# Designing a minibinder for a carboxymuconolactone decarboxylase family protein

The target is a carboxymuconolactone decarboxylase family protein from Bacteroidota.

Target sequence: MLDDYVAAYNSFRANSGFTPQEQEVVFLSIAYVNNCTYCMAAHSFVGDNMTHVPVEVTDAIRSNSDIPDVKLKALSLFAKSVTMNRGLPTETDIENFLSAGYTQNHILAVISGVGVKTMSNYFNHIFNTPIDDAFKGRVWEKN

Starting binder: SRRERREAAKEFKRAQLLLIISEFKRELKKVEDDDGSSSSSKEELLKLMSKLLNDYKKFLAKEDQ

The two are predicted to dock like this:
Amino acid sequence: MLDDYVAAYNSFRANSGFTPQEQEVVFLSIAYVNNCTYCMAAHSFVGDNMTHVPVEVTDAIRSNSDIPDVKLKALSLFAKSVTMNRGLPTETDIENFLSAGYTQNHILAVISGVGVKTMSNYFNHIFNTPIDDAFKGRVWEKN
Amino acid sequence: SRRERREAAKEFKRAQLLLIISEFKRELKKVEDDDGSSSSSKEELLKLMSKLLNDYKKFLAKEDQ
């Protein structure tokens, strides 16, 4: 279980074919749909300081508003759709994702990311993981 | 058992933080290799990592009480 999570997380970071920025967009989008306050805070912090997601993109994901980057918007919408619809995105969702310049391999990577973050999102819900002080500037609740 | 759930929470929390620290290490290496990096960029990353490690130490201290 814990070993499975760590291995899947590391594989996603190393093998997804996404840039670090895109990896964070995927994680943030999944955490938004799953309503995980810990992961939204943590991955907003990581996006701000390490993987360099533009703040306006992060904030748009956090508020479910229009993302001001065409390719990252398509990525976030697809990740949110796969998560929200329990693996059943529409044909239009898939077409929009591919038309934005992503590949069939990236579809597989989003599936992997959904698995990784859902494990941590559900763990953090069930075990009431406290938000670290380092992340307190990025605390989030879905409105 | 309640003890087993607390130990699972500590181990998973540690794993989550260590994975985030891996992102710090990757970014720190990139900043150190970047010709255009400033000393303030490196200092800022080190401050953030130190803050996160202190938060983890506080978490461990609370769980032991």

All structures and binding outcomes here come from computation, not measurement.

## 1. E23L/R26E

Binder Glu23 lies against target Val46 and forms a salt bridge with Arg13, while binder Arg26 has no lasting contact. What happens when both are replaced?

Predicted binding is essentially unchanged, and the parent sequence stays. Leu23 only grazes target Arg13, Val46 and Met50, and Glu26 makes no steady contact. The salt bridge appears dispensable in this combination.

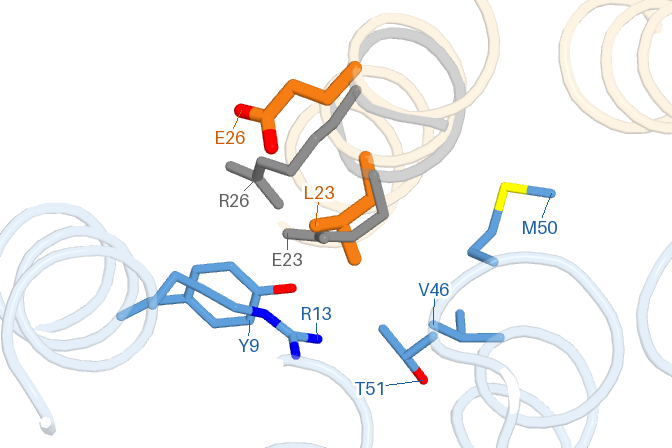
E23L/R26E near target Arg13, Val46 and Met50, with old side chains in gray, new ones in orange and target residues in blue. These views use one predicted model apiece and draw its polar contacts as dashes; some don't hold up in repeat predictions, and the text doesn't count them.

## 2. D55L

Asp55, on the binder's second helix, sits beside the like charges of target Asp132 and Asp133 and hydrogen bonds to the backbone of Asp133 and Ala134. How does leucine fare here?

The substitution is predicted to be harmful and is dropped. Leu55 touches only target Asp132, and binder Leu52 shifts from target Ala134 and Phe135 to Phe45. The backbone hydrogen bonds, which leucine's side chain cannot make, probably outweigh any charge repulsion.

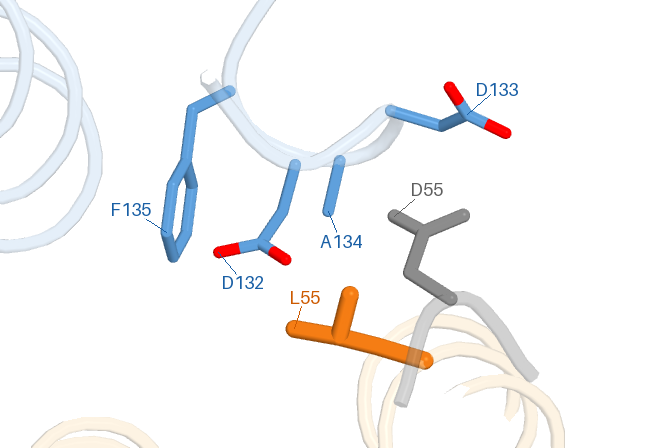
D55L beside target Asp132, Asp133, Ala134 and Phe135.

## 3. E11S

Binder Glu11, in the first helix, just brushes target Leu2. What does a smaller, uncharged side chain do?

It is predicted to be neutral and is not adopted. Ser11 is equally peripheral, which likely explains the result.

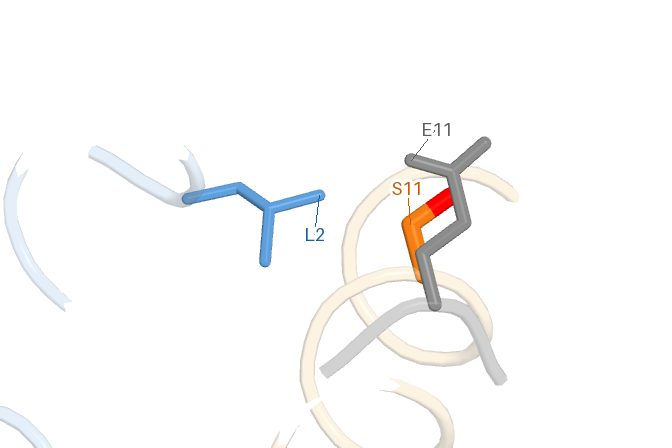
E11S next to target Leu2.

## 4. E23R/L52N

Binder Glu23 pairs with target Arg13, and binder Leu52 rests against target Asp132, Ala134 and Phe135. What follows from reversing one's charge and making the other polar?

Predicted affinity is lower, so the parent sequence remains. The variant cannot be placed reliably on the target. Arg23 might repel target Arg13, or Asn52 might suit its partly nonpolar surroundings poorly.

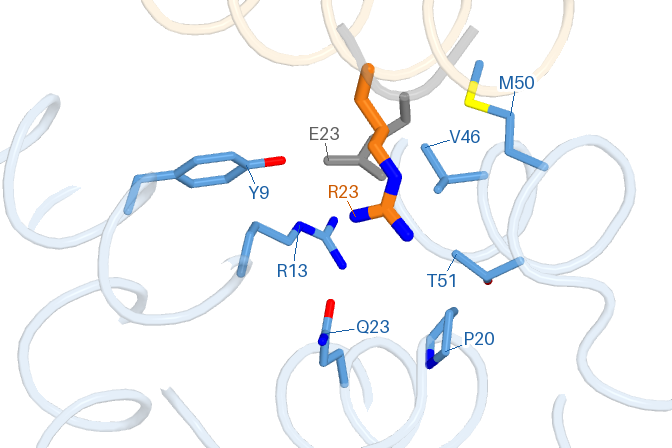
E23R, with target Tyr9, Arg13, Val46 and Met50.

## 5. R5K/L52V

Binder Arg5 leans on target Phe127, and binder Leu52 on the stretch around target Ala134. How do two conservative substitutions fare?

The pair is predicted to be tolerated, without displacing the parent sequence. Lys5 still meets target Phe127, while Val52 contacts Phe45 instead of its former partners. Binder Glu23 gains a hydrogen bond to target Tyr9, and binder Lys51 leaves Ala134. These gains and losses may balance.

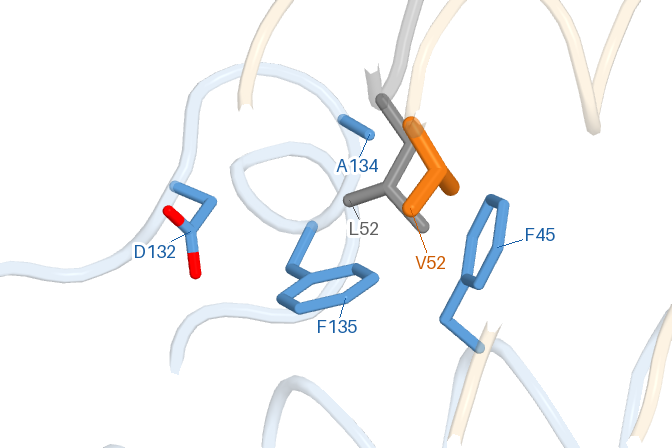
L52V among target Phe45, Asp132, Ala134 and Phe135.

## 6. L17N/E23F

Binder Leu17 lightly touches target Tyr38 and Asp132, while binder Glu23 faces target Arg13 and Val46. What do an amide and an aromatic ring bring?

Predicted binding is reduced, and the variant is discarded. Its position on the target is uncertain. Since leucine was tolerated at 23, the lost salt bridge is an incomplete explanation; phenylalanine may be too bulky, or asparagine may weaken the helix.

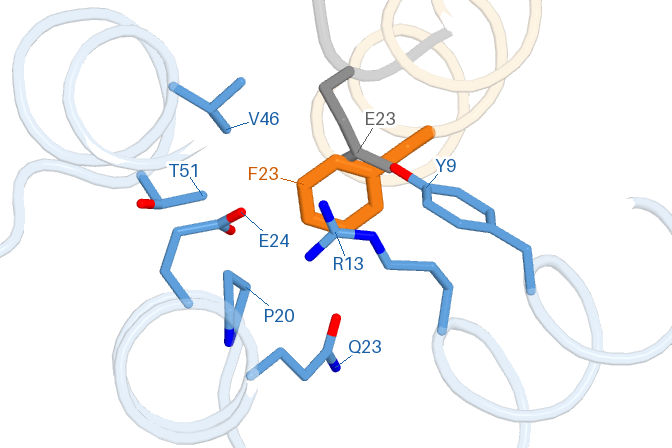
E23F, with target Tyr9, Arg13 and Val46.

## 7. E23D/D55L

Binder Glu23 reaches target Arg13, and binder Asp55 bonds to the backbone of target Asp133 and Ala134. What if a shorter acid at 23 accompanies leucine at 55?

The combination is predicted to be deleterious and is set aside. Asp23 keeps the salt bridge and hydrogen bonds to target Tyr9, but binder Glu27 loses target His52, and Leu55 again lacks the backbone bonds. D55L was predicted to be harmful alone, so it could account for this result.

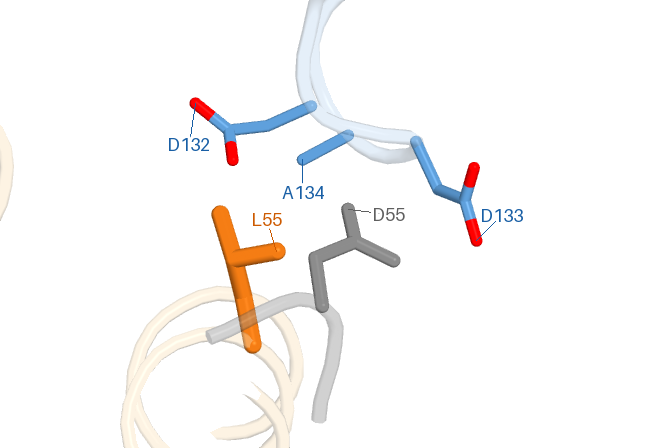
D55L beside target Asp132, Asp133 and Ala134.

## 8. L19Q/D33A

Binder Leu19 nestles against target Tyr5 and Tyr9, whereas binder Asp33 has no steady partner. What comes of glutamine and alanine at these positions?

Predicted binding is greatly improved, and this variant becomes the parent sequence. Gln19 keeps both tyrosine contacts and adds a hydrogen bond to Tyr5, while binder Arg26 now meets target Pro20. Ala33 stays out of contact. Tyrosine offers both a ring and a hydroxyl, so glutamine plausibly suits the site, though neither substitution is tested alone.

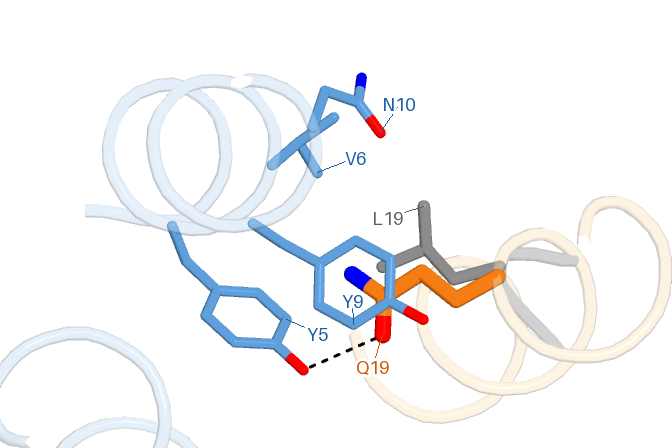
L19Q beside target Tyr5 and Tyr9.

## 9. E11L/D55A

Binder Glu11 skims target Leu2, and binder Asp55 holds the backbone of target Asp133 and Ala134. How does the design respond to making both nonpolar?

Predicted affinity is much lower, and the parent sequence stands. No dependable bound arrangement emerges. The earlier variants make the loss of Asp55 the likelier cause, although Leu11 may contribute.

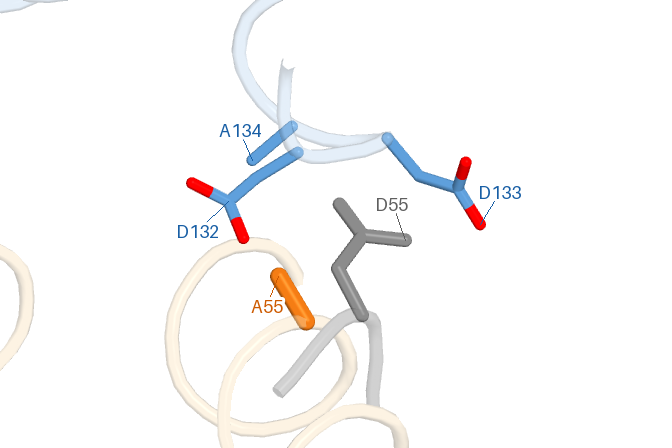
D55A near target Asp132, Asp133 and Ala134.

## 10. A8L/E44K

Binder Ala8 touches target Phe127, while binder Glu44, in the second helix, has no regular contact. What do a larger nonpolar residue and a charge reversal yield?

Together they are predicted to be advantageous, and both enter the parent sequence. Leu8 may cover the Phe127 ring more fully than alanine can. Lys44 makes no steady contact, but an indirect effect remains possible.

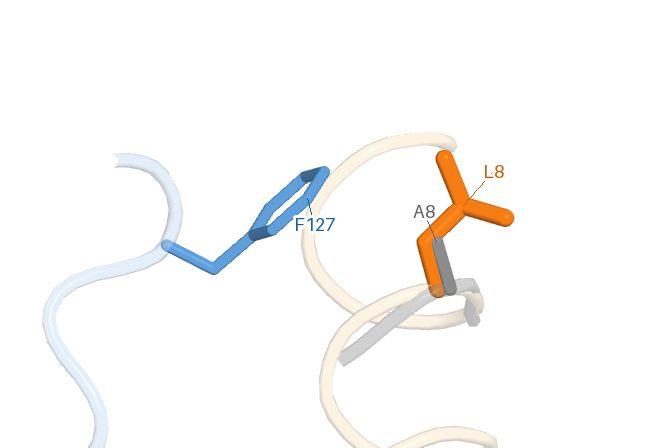
A8L against target Phe127.

## 11. R5K

Binder Arg5 now hydrogen bonds to the backbone of target Ile126 as well as touching Phe127. What does lysine do on its own?

Predicted binding is about the same, so Arg5 stays. Lys5 keeps the ring contact but loses the hydrogen bond, suggesting that this bond adds little.

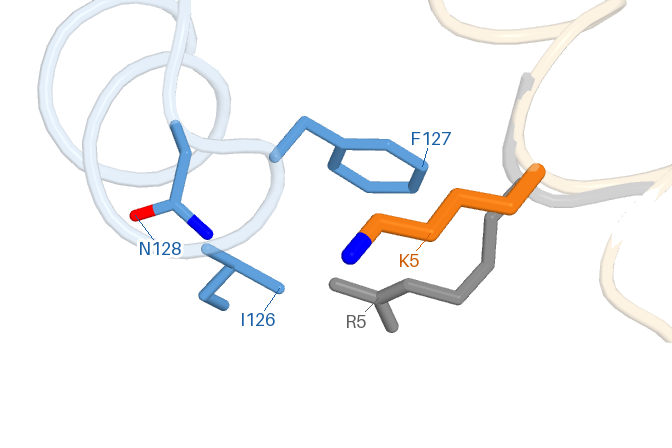
R5K near target Ile126 and Phe127.

## 12. Q16V/I20R

Binder Gln16 hydrogen bonds to target Asn124, and binder Ile20 sits against target Val46 and Phe135. What if the polar position turns nonpolar and the nonpolar one becomes charged?

The variant is predicted to be severely damaging and is rejected. It has no trustworthy modelled placement. Valine cannot form glutamine's hydrogen bond, and arginine would bring charge into a hydrophobic patch; either could be responsible.

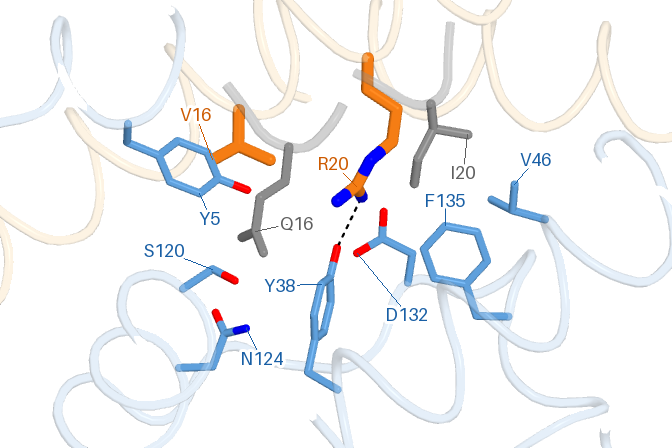
Q16V/I20R, with target Val46, Asn124 and Phe135.

## 13. R5L/K30I

Binder Arg5 engages target Ile126 and Phe127, while binder Lys30 is only marginally in touch with target His52. How do hydrophobic replacements compare?

They are predicted to be harmful and are not kept. Leu5 loses the hydrogen bond and scarcely reaches Phe127, and Ile30 has no lasting contact. Given lysine's result, position 5 may need length or positive charge, though K30I could also matter.

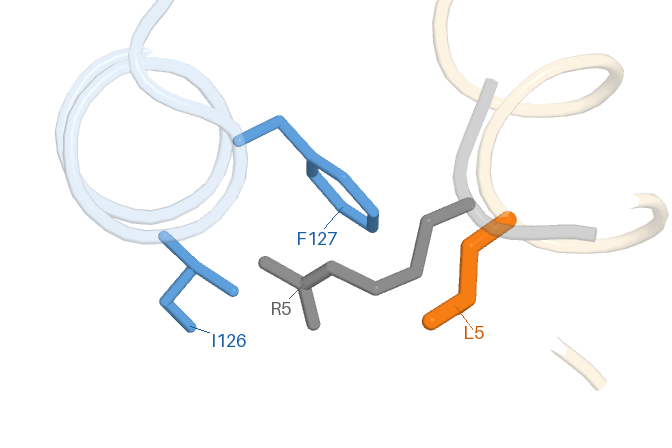
R5L near target Ile126 and Phe127.

## 14. F12Y/I20Q

Binder Phe12 lies among target Leu2, Tyr5 and Phe123, and binder Ile20 against target Val46 and Phe135. What is the effect of adding polar groups to both?

Predicted binding is sharply reduced, leaving the parent sequence in place. Tyr12 hydrogen bonds to target Asn124 and the Ser120 backbone but leaves Leu2 and Tyr5. Gln20 bonds to target Tyr38 but gives up Val46, and binder Glu23 loses target Met50. The new hydrogen bonds apparently cannot repay the lost nonpolar contacts.

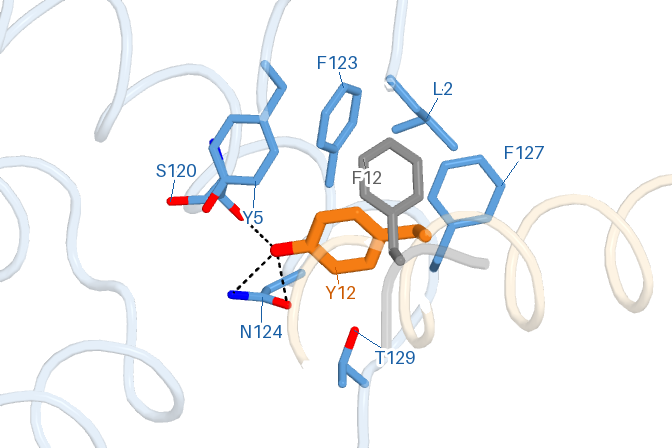
F12Y among target Leu2, Tyr5, Ser120, Phe123 and Asn124.

## 15. R5T/R26W

Binder Arg5 contacts target Ile126 and Phe127, and binder Arg26 touches target Pro20. How do threonine and tryptophan serve instead?

The pair is predicted to be strongly deleterious and is abandoned. Thr5 keeps Phe127 without the backbone bond, and Trp26 finds no steady partner. Binder Leu8 loses target Phe127 and binder Leu52 loses Asp132, while binder Phe12, Lys13 and Gln16 gain contacts. This suggests a shifted fit, for which neither substitution can be singled out.

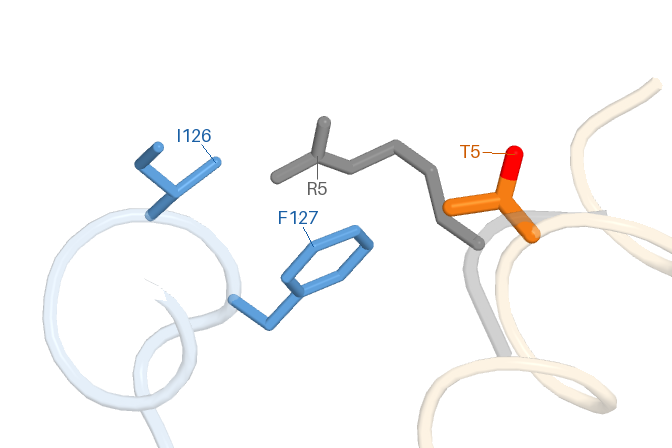
R5T near target Ile126 and Phe127.

## 16. A9H

Binder Ala9, in the first helix, makes no consistent contact with the target. What does histidine do here?

This substitution is predicted to be beneficial and joins the parent sequence. His9 touches target Phe127 and Thr129 and hydrogen bonds to the latter. Its polar ring probably suits neighboring aromatic and hydroxyl groups that alanine is too short to engage.

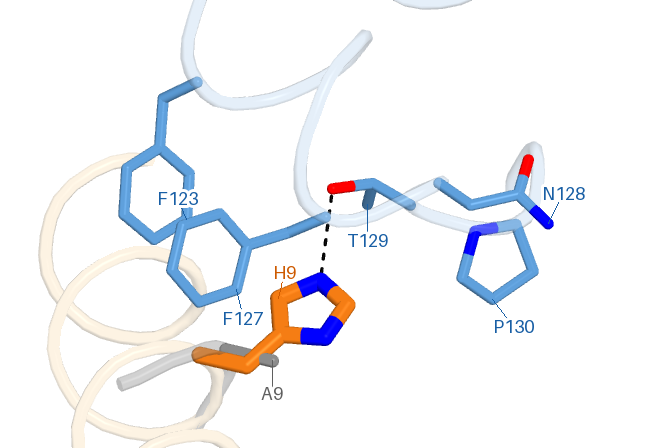
A9H beside target Phe127 and Thr129.

## 17. S40A

Binder Ser40, in the second helix, lies away from the target. Does removing its hydroxyl matter?

The change is predicted to be harmless, and the parent sequence is retained. Ala40 makes no contact either, consistent with a position outside the interface.

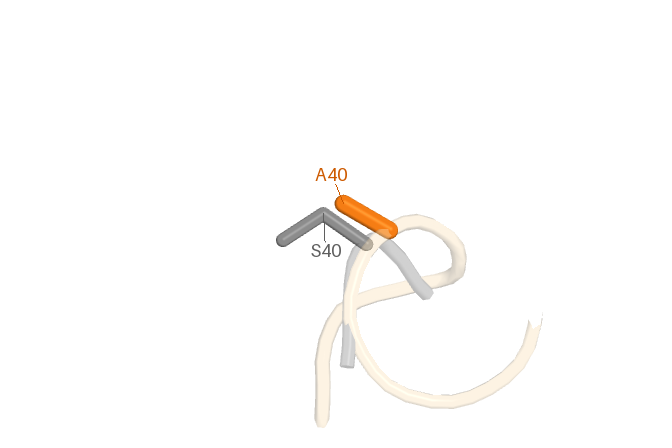
S40A, with no target residue close enough to be drawn.

## What the predictions favor

The best design carries A8L/A9H/L19Q/D33A/E44K. Its predicted binding is greatly improved over the start, and its interface is modelled with confidence.

Final binder: SRRERRELHKEFKRAQLLQIISEFKRELKKVEADDGSSSSSKEKLLKLMSKLLNDYKKFLAKEDQ

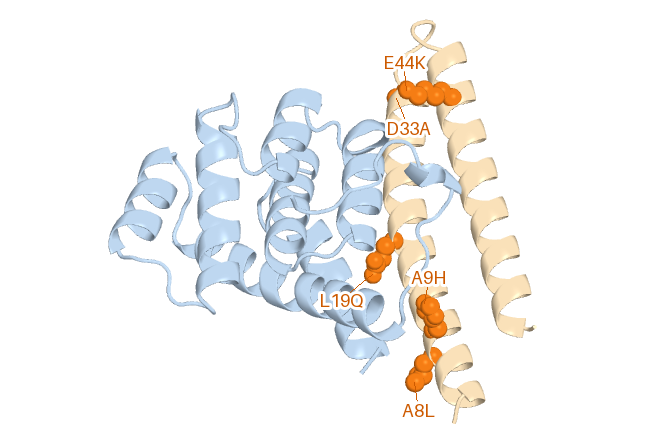
The final complex, with the target in pale blue, the binder in pale orange and side chains that differ from the start as orange spheres.

On the binder's first helix, the predictions favor nonpolar side chains at the center: Phe12 against target Leu2, Tyr5 and Phe123, and Ile20 against target Val46, Met50 and Phe135. Around target Phe127, they favor arginine or lysine at binder position 5, leucine at 8 and histidine at 9. Binder Gln16 and Gln19 supply hydrogen bonds to target Asn124 and Tyr5, respectively. Of these substitutions, only A9H shows its predicted benefit in isolation.

On the second helix, the predictions favor Asp55, bonded to the backbone of target Asp133 and Ala134 despite the nearby acids, with leucine or valine at binder position 52.

They argue against nonpolar replacements for binder Asp55. More tentatively, because the evidence comes from paired substitutions, they discourage added polarity at binder positions 12, 20 and 52, valine at 16, shorter uncharged residues at 5, and arginine or phenylalanine at 23.